# Designing a nanobody against Helicobacter pylori dephospho-CoA kinase

Target, dephospho-CoA kinase from Helicobacter pylori: MILKNAIALTGGIGTGKSTTLKILESQGYKILDADKIAHQLLQEHRLEIAQRFGSDILEKDILNRKKLGAIVFQNANELKWLEDFLHPLIRECMLKKACELEKNHQAYFLDIPLFFEVGGKKRYPVSRVVLIYAPRALQIERLLERDKLKEAEILQRLACQMDIEQKRAMSDYIIDNSSSLKDLNKQVERFLKTLL

Starting nanobody, numbered sequentially rather than by an antibody scheme: AVQLQASGGGFVQPGGSLRLSCAASGFTVSSSNMNWFRQAPGKEREFVSEIQWFDGRTYYADSVKGRFTISRDNSKNTVYLQMNSLRAEDTATYYCAKAGLISFLDGPYLYWGQGTQVTVSS

Predicted complex (target, then binder):
């Protein structure tokens, strides 16, 4: 079933997706955050996860995401187990919330950082995919200058994502954040007019 | 079970060539971004090369451009790194790495296979 009013919002590190989300929220749009849902599911299922990975990932009954990450990215079998455990739950929760929002007959956004990588429209049957775009060179420049990351870390993070130009080719609409925040606001306003 | 096993390292003279292999099991190499990283003693791990899962686009660190080539063979579920014109500074342990499909942890984001040693010395 296609979610008629759902818009997947995606991008890459350093493209300005968080700024765009703030603009959309300030204008009253509902946003479903896949990472926030994942955090809730990790906490909800913390005991089963701790059975697999050890109780050290729990601090006063709170799941520690940094400790869990350190474990799963050192052992490929544990990484695969966590992926196979959580992604179906995240999808189920996202689609359930999206079905509730469809009753309002208004556009809403799914913020899914790895949208294409996890299966795109096959996993999340949205009506439109919108990319917050910046070219790879600008992604790197921004992460070096604004986020003070080392080049080695930037390249590792980019390695986890589909290349931005391929995402551009697969997206229905491009919000181009290659310039300034003022230009980003204009780009978002232009996009929102297409929803009327 | 997901495993990455890098092999093909060894001793080579400057100007020589080596071909590294990364055999994968438990997933299909064409369904994930695959990477080579290297780490010399006392240095930080550094990016070497990447092959993109969807369109096969490749990226290289500036230090290896024109000398190294990443490729994959889907029938053998293996990624390769062809290293030509080797230099002393290429001496390192080489690791292949797979991207995880996880955005909601506080890093790290790559799984590293076991490494293979490359030593470039006269």
């Amino acid at each position: 079933m296609i979610l008629k009013n759902a818009i997947a919002l995606t991008g890459g590190i350093g493209t300005g997706k968080s700024t765009t989300l703030k603009i959309l929220e300030s204008q009253g749009y509902k946003i479903l955050d896949a990472d926030k849902i994942a955090h809730q599911l990790l906490q909800e299922h913390r005991l089963e996860i701790a059975q697999r990975f050890g109780s050290d990932i729990l601090e006063k009954d709170i799941l520690n995401r940094k400790k869990l990450g350190a474990i799963v990215f050192q052992n490929a079998n544990e990484l695969k187990w966590l992926e196979d455990f959580l992604h179906p739950l995240i999808r189920e929760c996202m689609l359930k919330k999206a079905c509730e929002l469809e009753k309002n007959h208004q556009a809403y956004f799914l913020d899914i950082p790895l949208f294409f990588e996890v299966g795109g429209k096959k996993r999340y049957p949205v009506s439109r995919v919108v990319l917050i775009y910046a070219p790879r060179a600008l992604q790197i420049e921004r992460l070096l200058e604004r986020d003070k990351l080392k080049e080695a870390e930037i390249l590792q993070r980019l390695a986890c994502q589909m290349d931005i130009e391929q995402k551009r080719a697969m997206s229905d609409y491009i919000i181009d954040n290659s310039s300034s925040l003022k230009d980003l606001n204009k780009q978002v306003e232009r996009f929102l007019k297409t929803l009327l | 079970a997901v495993q990455l096993q890098a092999s093909g390292g060894g001793f080579v003279q400057p100007g020589g060539s080596l071909r590294l292999s990364c055999a994968a099991s438990g997933f299909t190499v064409s369904s994930s971004n695959m990477n080579w990283f290297r780490q010399a003693p006392g240095k930080e791990r550094e990016f070497v090369s990447e092959i993109q899962w969807f369109d096969g686009r490749t990226y290289y660190a500036d230090s290896v451009k024109g000398r190294f080539t990443i490729s994959r063979d889907n029938s053998k579920n293996t990624v390769y790194l062809q290293m030509n014109s080797l230099r002393a500074e290429d001496t390192a342990t080489y690791y292949c790495a797979k991207a995880g499909l996880i955005s909601f942890l506080d890093g790290p984001y790559l799984y590293w296979g076991q490494g293979t040693q490359v030593t470039v010395s006269s």

Every structure here was predicted, and every binding outcome was computed from those models rather than measured.

## The base of CDR3 and the neighbouring loops

The first mutant combined G100→N and L101→D in the binder's CDR3, and its predicted affinity went down relative to the starting design, the initial baseline. G100 had only grazed target F73, L79, E83 and L114, while L101 had rested against target E117 and used its backbone to hydrogen-bond with E83 and H87. The mutant could not be placed reliably on the target. An aspartate near two glutamates may have been repelled, or the asparagine may have lacked room.

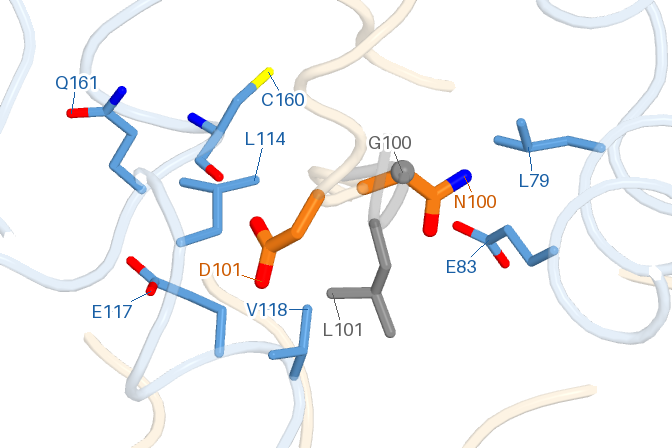
Binder mutations G100→N and L101→D, with old side chains in gray, new ones in orange and target residues, including E83, L114 and E117, in blue. Throughout, dashed lines are the polar contacts of just the one model drawn; the text goes by what most predictions agree on, which may be fewer bonds.

With N35→A in CDR1 and E50→I and F54→T in CDR2, binding was expected to stay about level with the baseline. Binder position 35 lost a marginal contact with target A159, which I50 met just as E50 had. The smaller T54 kept target M162 but no longer reached Q166 or M170, while binder Q52 traded its contacts with target D163 for one with Q166. This region appeared tolerant, but the mutations were not kept.

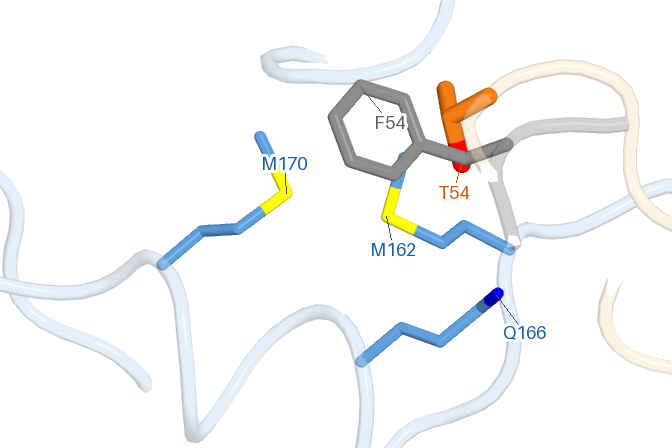
Binder mutation F54→T beside target M162, Q166 and M170.

## The middle of CDR3 and its flanks

Relative to the baseline, N35→V, E50→W and L105→N weakened the predicted association. In CDR3, binder L105 had lain against R65, L68 and G69 of a target helix, a surface that polar asparagine would probably cover less well. No dependable bound model emerged, however, and the bulky tryptophan near target A159 could also have contributed.

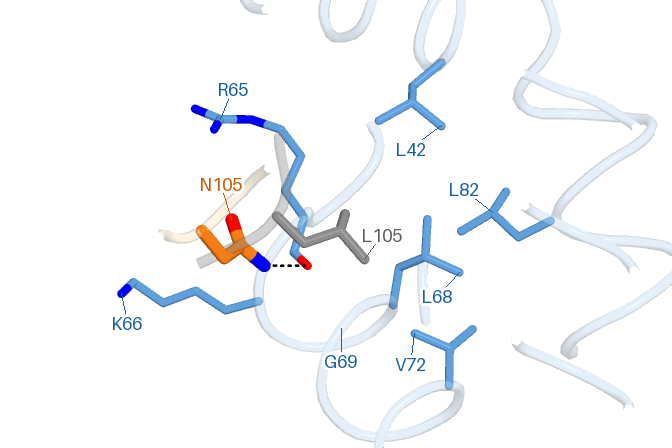
Binder mutation L105→N with target residues including R65, L68 and G69.

Predicted affinity for the mutant carrying Y59→Q in CDR2 and F104→D in CDR3 fell sharply. Binder F104 had sat among target D35, A38, L42, L86 and I90, a largely hydrophobic pocket, and binder Y59 had touched target R136 and hydrogen-bonded to D163. The mutant's placement was uncertain. Burying a carboxylate among nonpolar groups and beside target D35 was a plausible cost, although it could not be separated from the loss of the tyrosine.

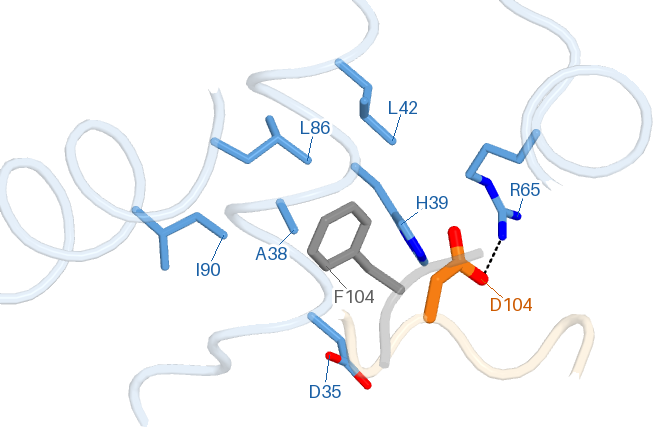
Binder mutation F104→D among target D35, A38, L42, L86 and I90.

Once L105→H was introduced alone, binding was expected to decrease from the baseline. The model gave no trustworthy contacts for histidine, but this time the loss belonged to a single position. Leucine's flexible hydrocarbon probably fitted against target L68, G69 and the long side chain of R65 better than a flat, polar ring did.

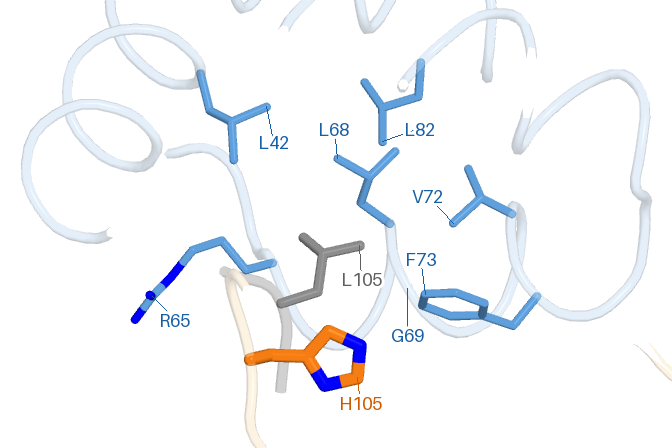
Binder mutation L105→H near target R65, L68, G69 and V72.

The CDR3 combination A99→M, G100→F and Y111→F weakened the modelled association relative to the baseline. Binder A99 had touched target C160, and binder Y111 had lain along target F73 through A76. Enlarging two adjacent small residues may have crowded the base of the loop, and replacing glycine may have restricted its backbone. Without a reliable complex, neither effect could be distinguished from removal of the tyrosine hydroxyl.

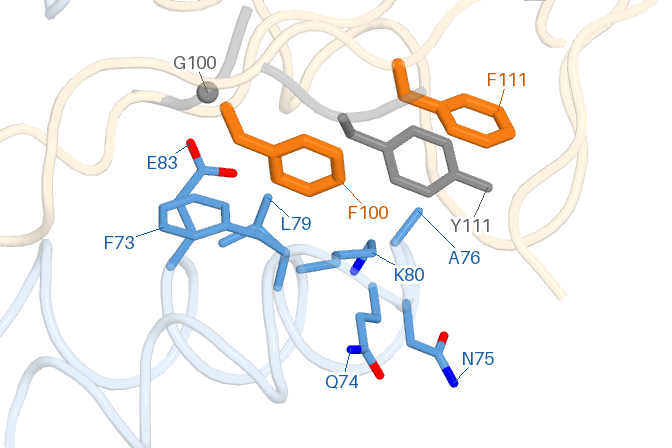
Binder mutations G100→F and Y111→F with target F73, A76, L79 and E83.

For E50→I together with F104→E, predicted affinity dropped steeply. No convincing bound arrangement was found. Since E50→I had been tolerated in an earlier combination, suspicion fell on binder position 104. Glutamate was longer than the aspartate tried before, but it still offered a negative charge to the pocket lined by target L42, L86 and I90.

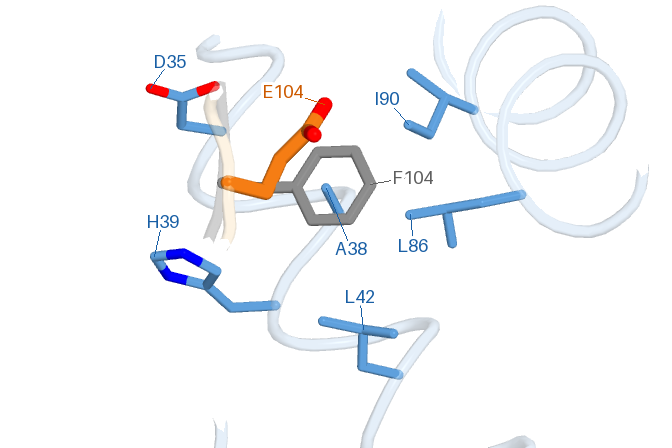
Binder mutation F104→E among target D35, L42, L86 and I90.

## Around target C160 and Q166

With D55→S in CDR2, binding was expected to increase slightly over the baseline. The binder's aspartate had simply rested against target Q166, whereas serine formed a hydrogen bond with it. The gain could have come from that bond or from having a smaller, uncharged residue there. This mutant became the baseline.

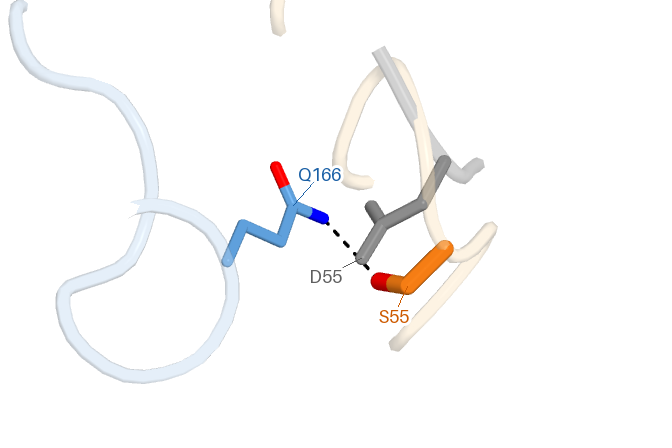
Binder mutation D55→S beside target Q166.

Relative to that baseline, A99→L in CDR3 greatly weakened the predicted association. The binder's alanine methyl had fitted against target C160, and with leucine the complex could no longer be modelled with confidence. Both residues were nonpolar, so size was the likely problem, consistent with the earlier mutant containing methionine here. Alanine was retained.

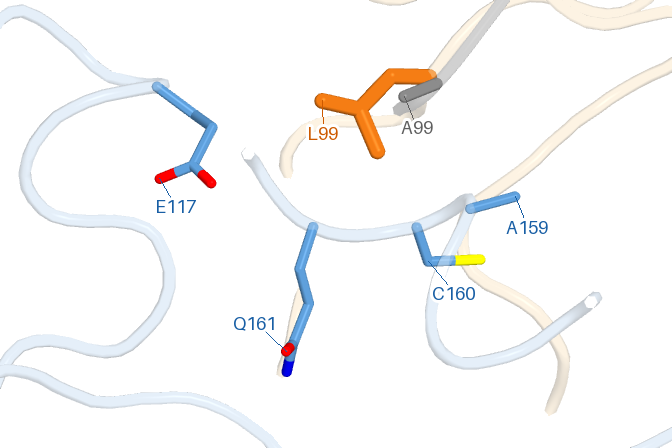
Binder mutation A99→L near target E117, A159, C160 and Q161.

## CDR3 among the target helices, with CDR2 alongside

Predicted affinity for the CDR3 mutant with F104→Y and L110→F rose by a large margin. Binder Y104 kept the pocket contacts of phenylalanine and added packing and a hydrogen bond with target H87. Binder L110 had touched only target C160 in the baseline, whereas F110 spread across Q156, A159 and C160, a helical surface apparently suited to a broad ring.

Elsewhere, binder Q52 gained contact with target M162 and a hydrogen bond to the Q161 backbone, although binder D62 came near the like-charged target E151. Either mutation could have driven the improvement, and both joined S55 in the new baseline.

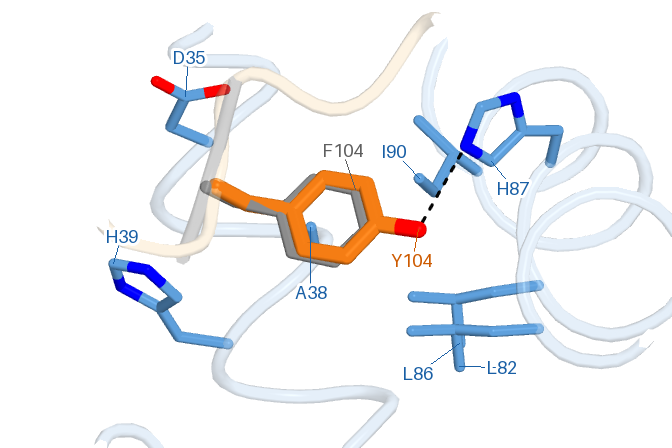
Binder mutation F104→Y with target D35, A38, L86, H87 and I90.

Once W53→G in CDR2 was combined with L101→G and P108→G in CDR3, binding was expected to fall far below the baseline. Removing the binder's tryptophan erased its contacts with target E117 and M162. Binder position 101 lost its packing against target E117 and its backbone bonds to E83 and H87, bonding instead to the C160 backbone. Binder P108 had leaned on target Q156 and R157, but glycine only brushed F73 and C160. The glycines probably both removed packing surface and loosened CDR3, and none was kept.

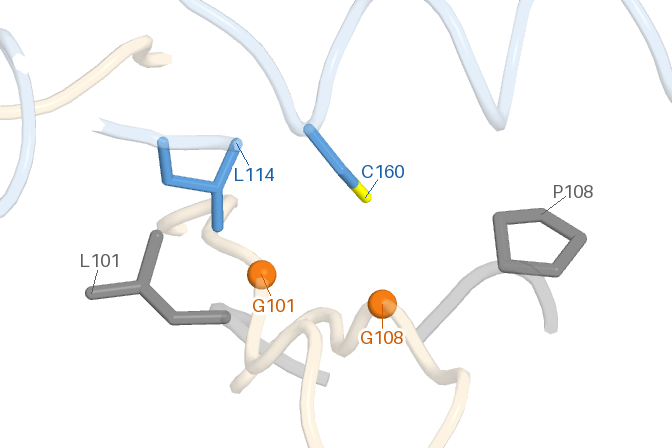
Binder mutations L101→G and P108→G near target L114 and C160, with the old binder superimposed on the new pose.

Relative to the baseline, S55→G, L101→K and Y104→F slightly strengthened the computed association. Binder K101 preserved the backbone bonds to target E83 and H87 and the packing against E117, and added a hydrogen bond to the E117 backbone. Lysine plausibly suited this acidic neighbourhood by offering a hydrocarbon stem with a positive tip. Nearby, binder W53 lost target E117, while binder F54 gained target M170.

Binder G55 gave up the hydrogen bond to target Q166, and F104 gave up the tyrosine's bond to target H87, so neither bond seemed essential. That suggested, without isolating it, that F110 had supplied much of the earlier large gain. All three mutations entered the baseline.

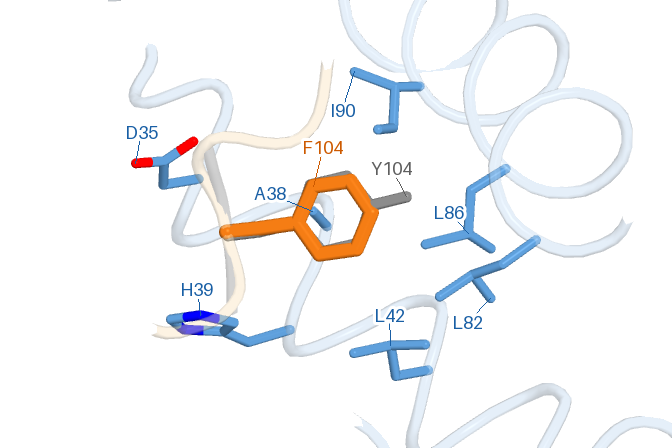
Binder mutation Y104→F among target A38, L42, L86 and I90.

Predicted affinity went down for the mutant with W53→H, S103→Y and L105→R. Binder H53 lost the contact with target M162. Binder S103 had hydrogen-bonded to target D35 and touched P113 and L114, whereas the larger tyrosine kept L114 and bonded to R157. Binder R105 left target R65 and L68 for a salt bridge with D35, and binder D106 gained one with target R65. The new polar pairs apparently did not repay the lost contacts, which included the bond from binder K101 to target E117. The baseline stood.

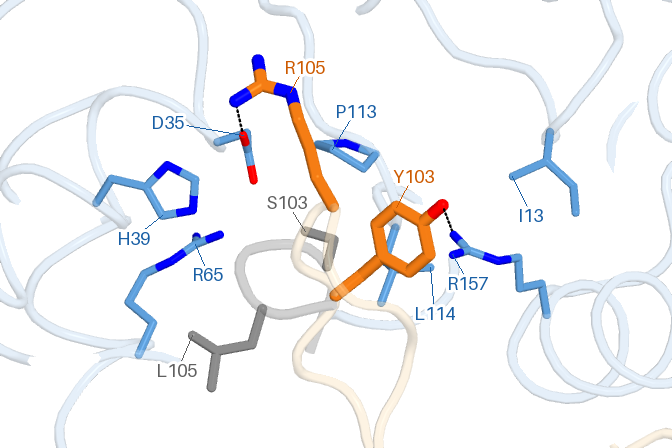
Binder mutations S103→Y and L105→R with target D35, R65, P113, L114 and R157.

## Around target E117, M162 and D163

With W53→S, F54→P and K101→L, binding was expected to remain roughly level with the baseline. Binder S53 only skimmed target M162, and binder P54 kept target M162 and Q166 but lost M170. Leucine at binder position 101 dropped the bond to the target E117 backbone while keeping the other contacts there. The CDR2 aromatics and the lysine's charge therefore seemed dispensable, at least in this combination. The mutations were not adopted.

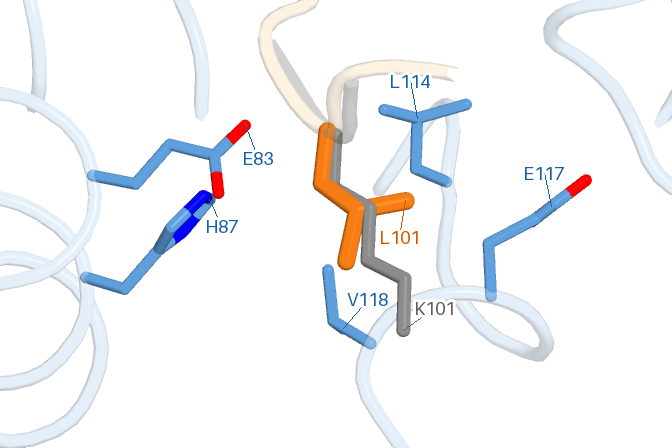
Binder mutation K101→L near target E83, H87 and E117.

Relative to the baseline, Y59→Q alone weakened the predicted association. The binder's glutamine still touched target R136 and hydrogen-bonded to D163, but lacked the tyrosine's packing against D163. Binder N33 also lost its bond to the target A159 backbone, and binder E50 and F54 lost contact with target A159 and M162, respectively. Despite gains elsewhere, including a salt bridge from binder E44 to target K150, the result suggested that the ring helped seat this side of the nanobody. Tyrosine stayed.

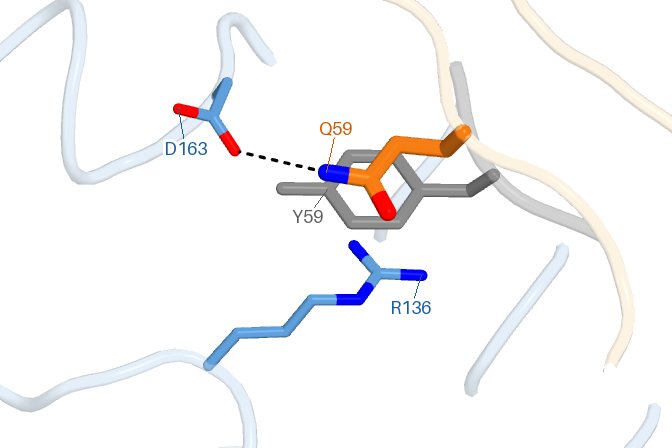
Binder mutation Y59→Q beside target R136 and D163.

## What the target favored

The best design overall differed from the start by D55→G, L101→K and L110→F. It was predicted to bind far better than the starting nanobody, and its interface was modelled with confidence.

Final nanobody: AVQLQASGGGFVQPGGSLRLSCAASGFTVSSSNMNWFRQAPGKEREFVSEIQWFGGRTYYADSVKGRFTISRDNSKNTVYLQMNSLRAEDTATYYCAKAGKISFLDGPYFYWGQGTQVTVSS

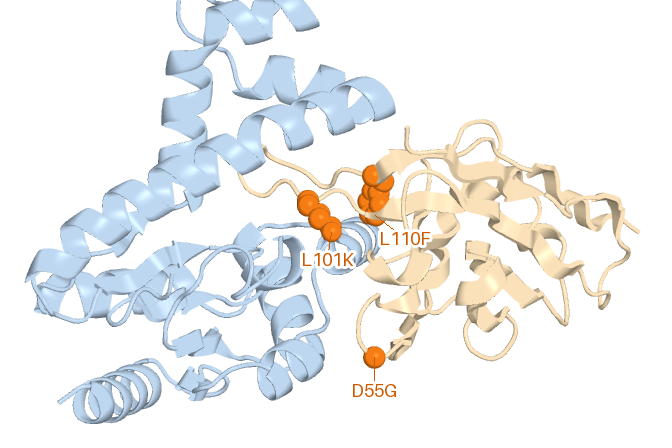
The final complex, with the target in pale blue, the binder in pale orange and side chains that differ from the start as orange spheres.

The predictions favored a binder anchored by CDR3. That meant an aromatic residue, F or Y, at 104 for the pocket around target L42, L86 and I90, leucine at 105 against target R65 and L68, and probably phenylalanine at 110 across target Q156, A159 and C160. Binder position 99 did best as a small alanine. Position 101 accepted leucine or lysine, both of which kept the backbone bonds to target E83 and H87. In CDR2, the models preferred tyrosine at 59 against target R136 and D163 and, mildly, a small neutral residue at 55, while 53 and 54 were more permissive.

The predictions argued against bulk at binder position 99, polar replacements at 105 and loss of the ring at 59. On evidence from combined mutations only, they also disfavored acidic residues at 101 or 104, larger residues at 100 or 103, and replacing several packing side chains with glycine.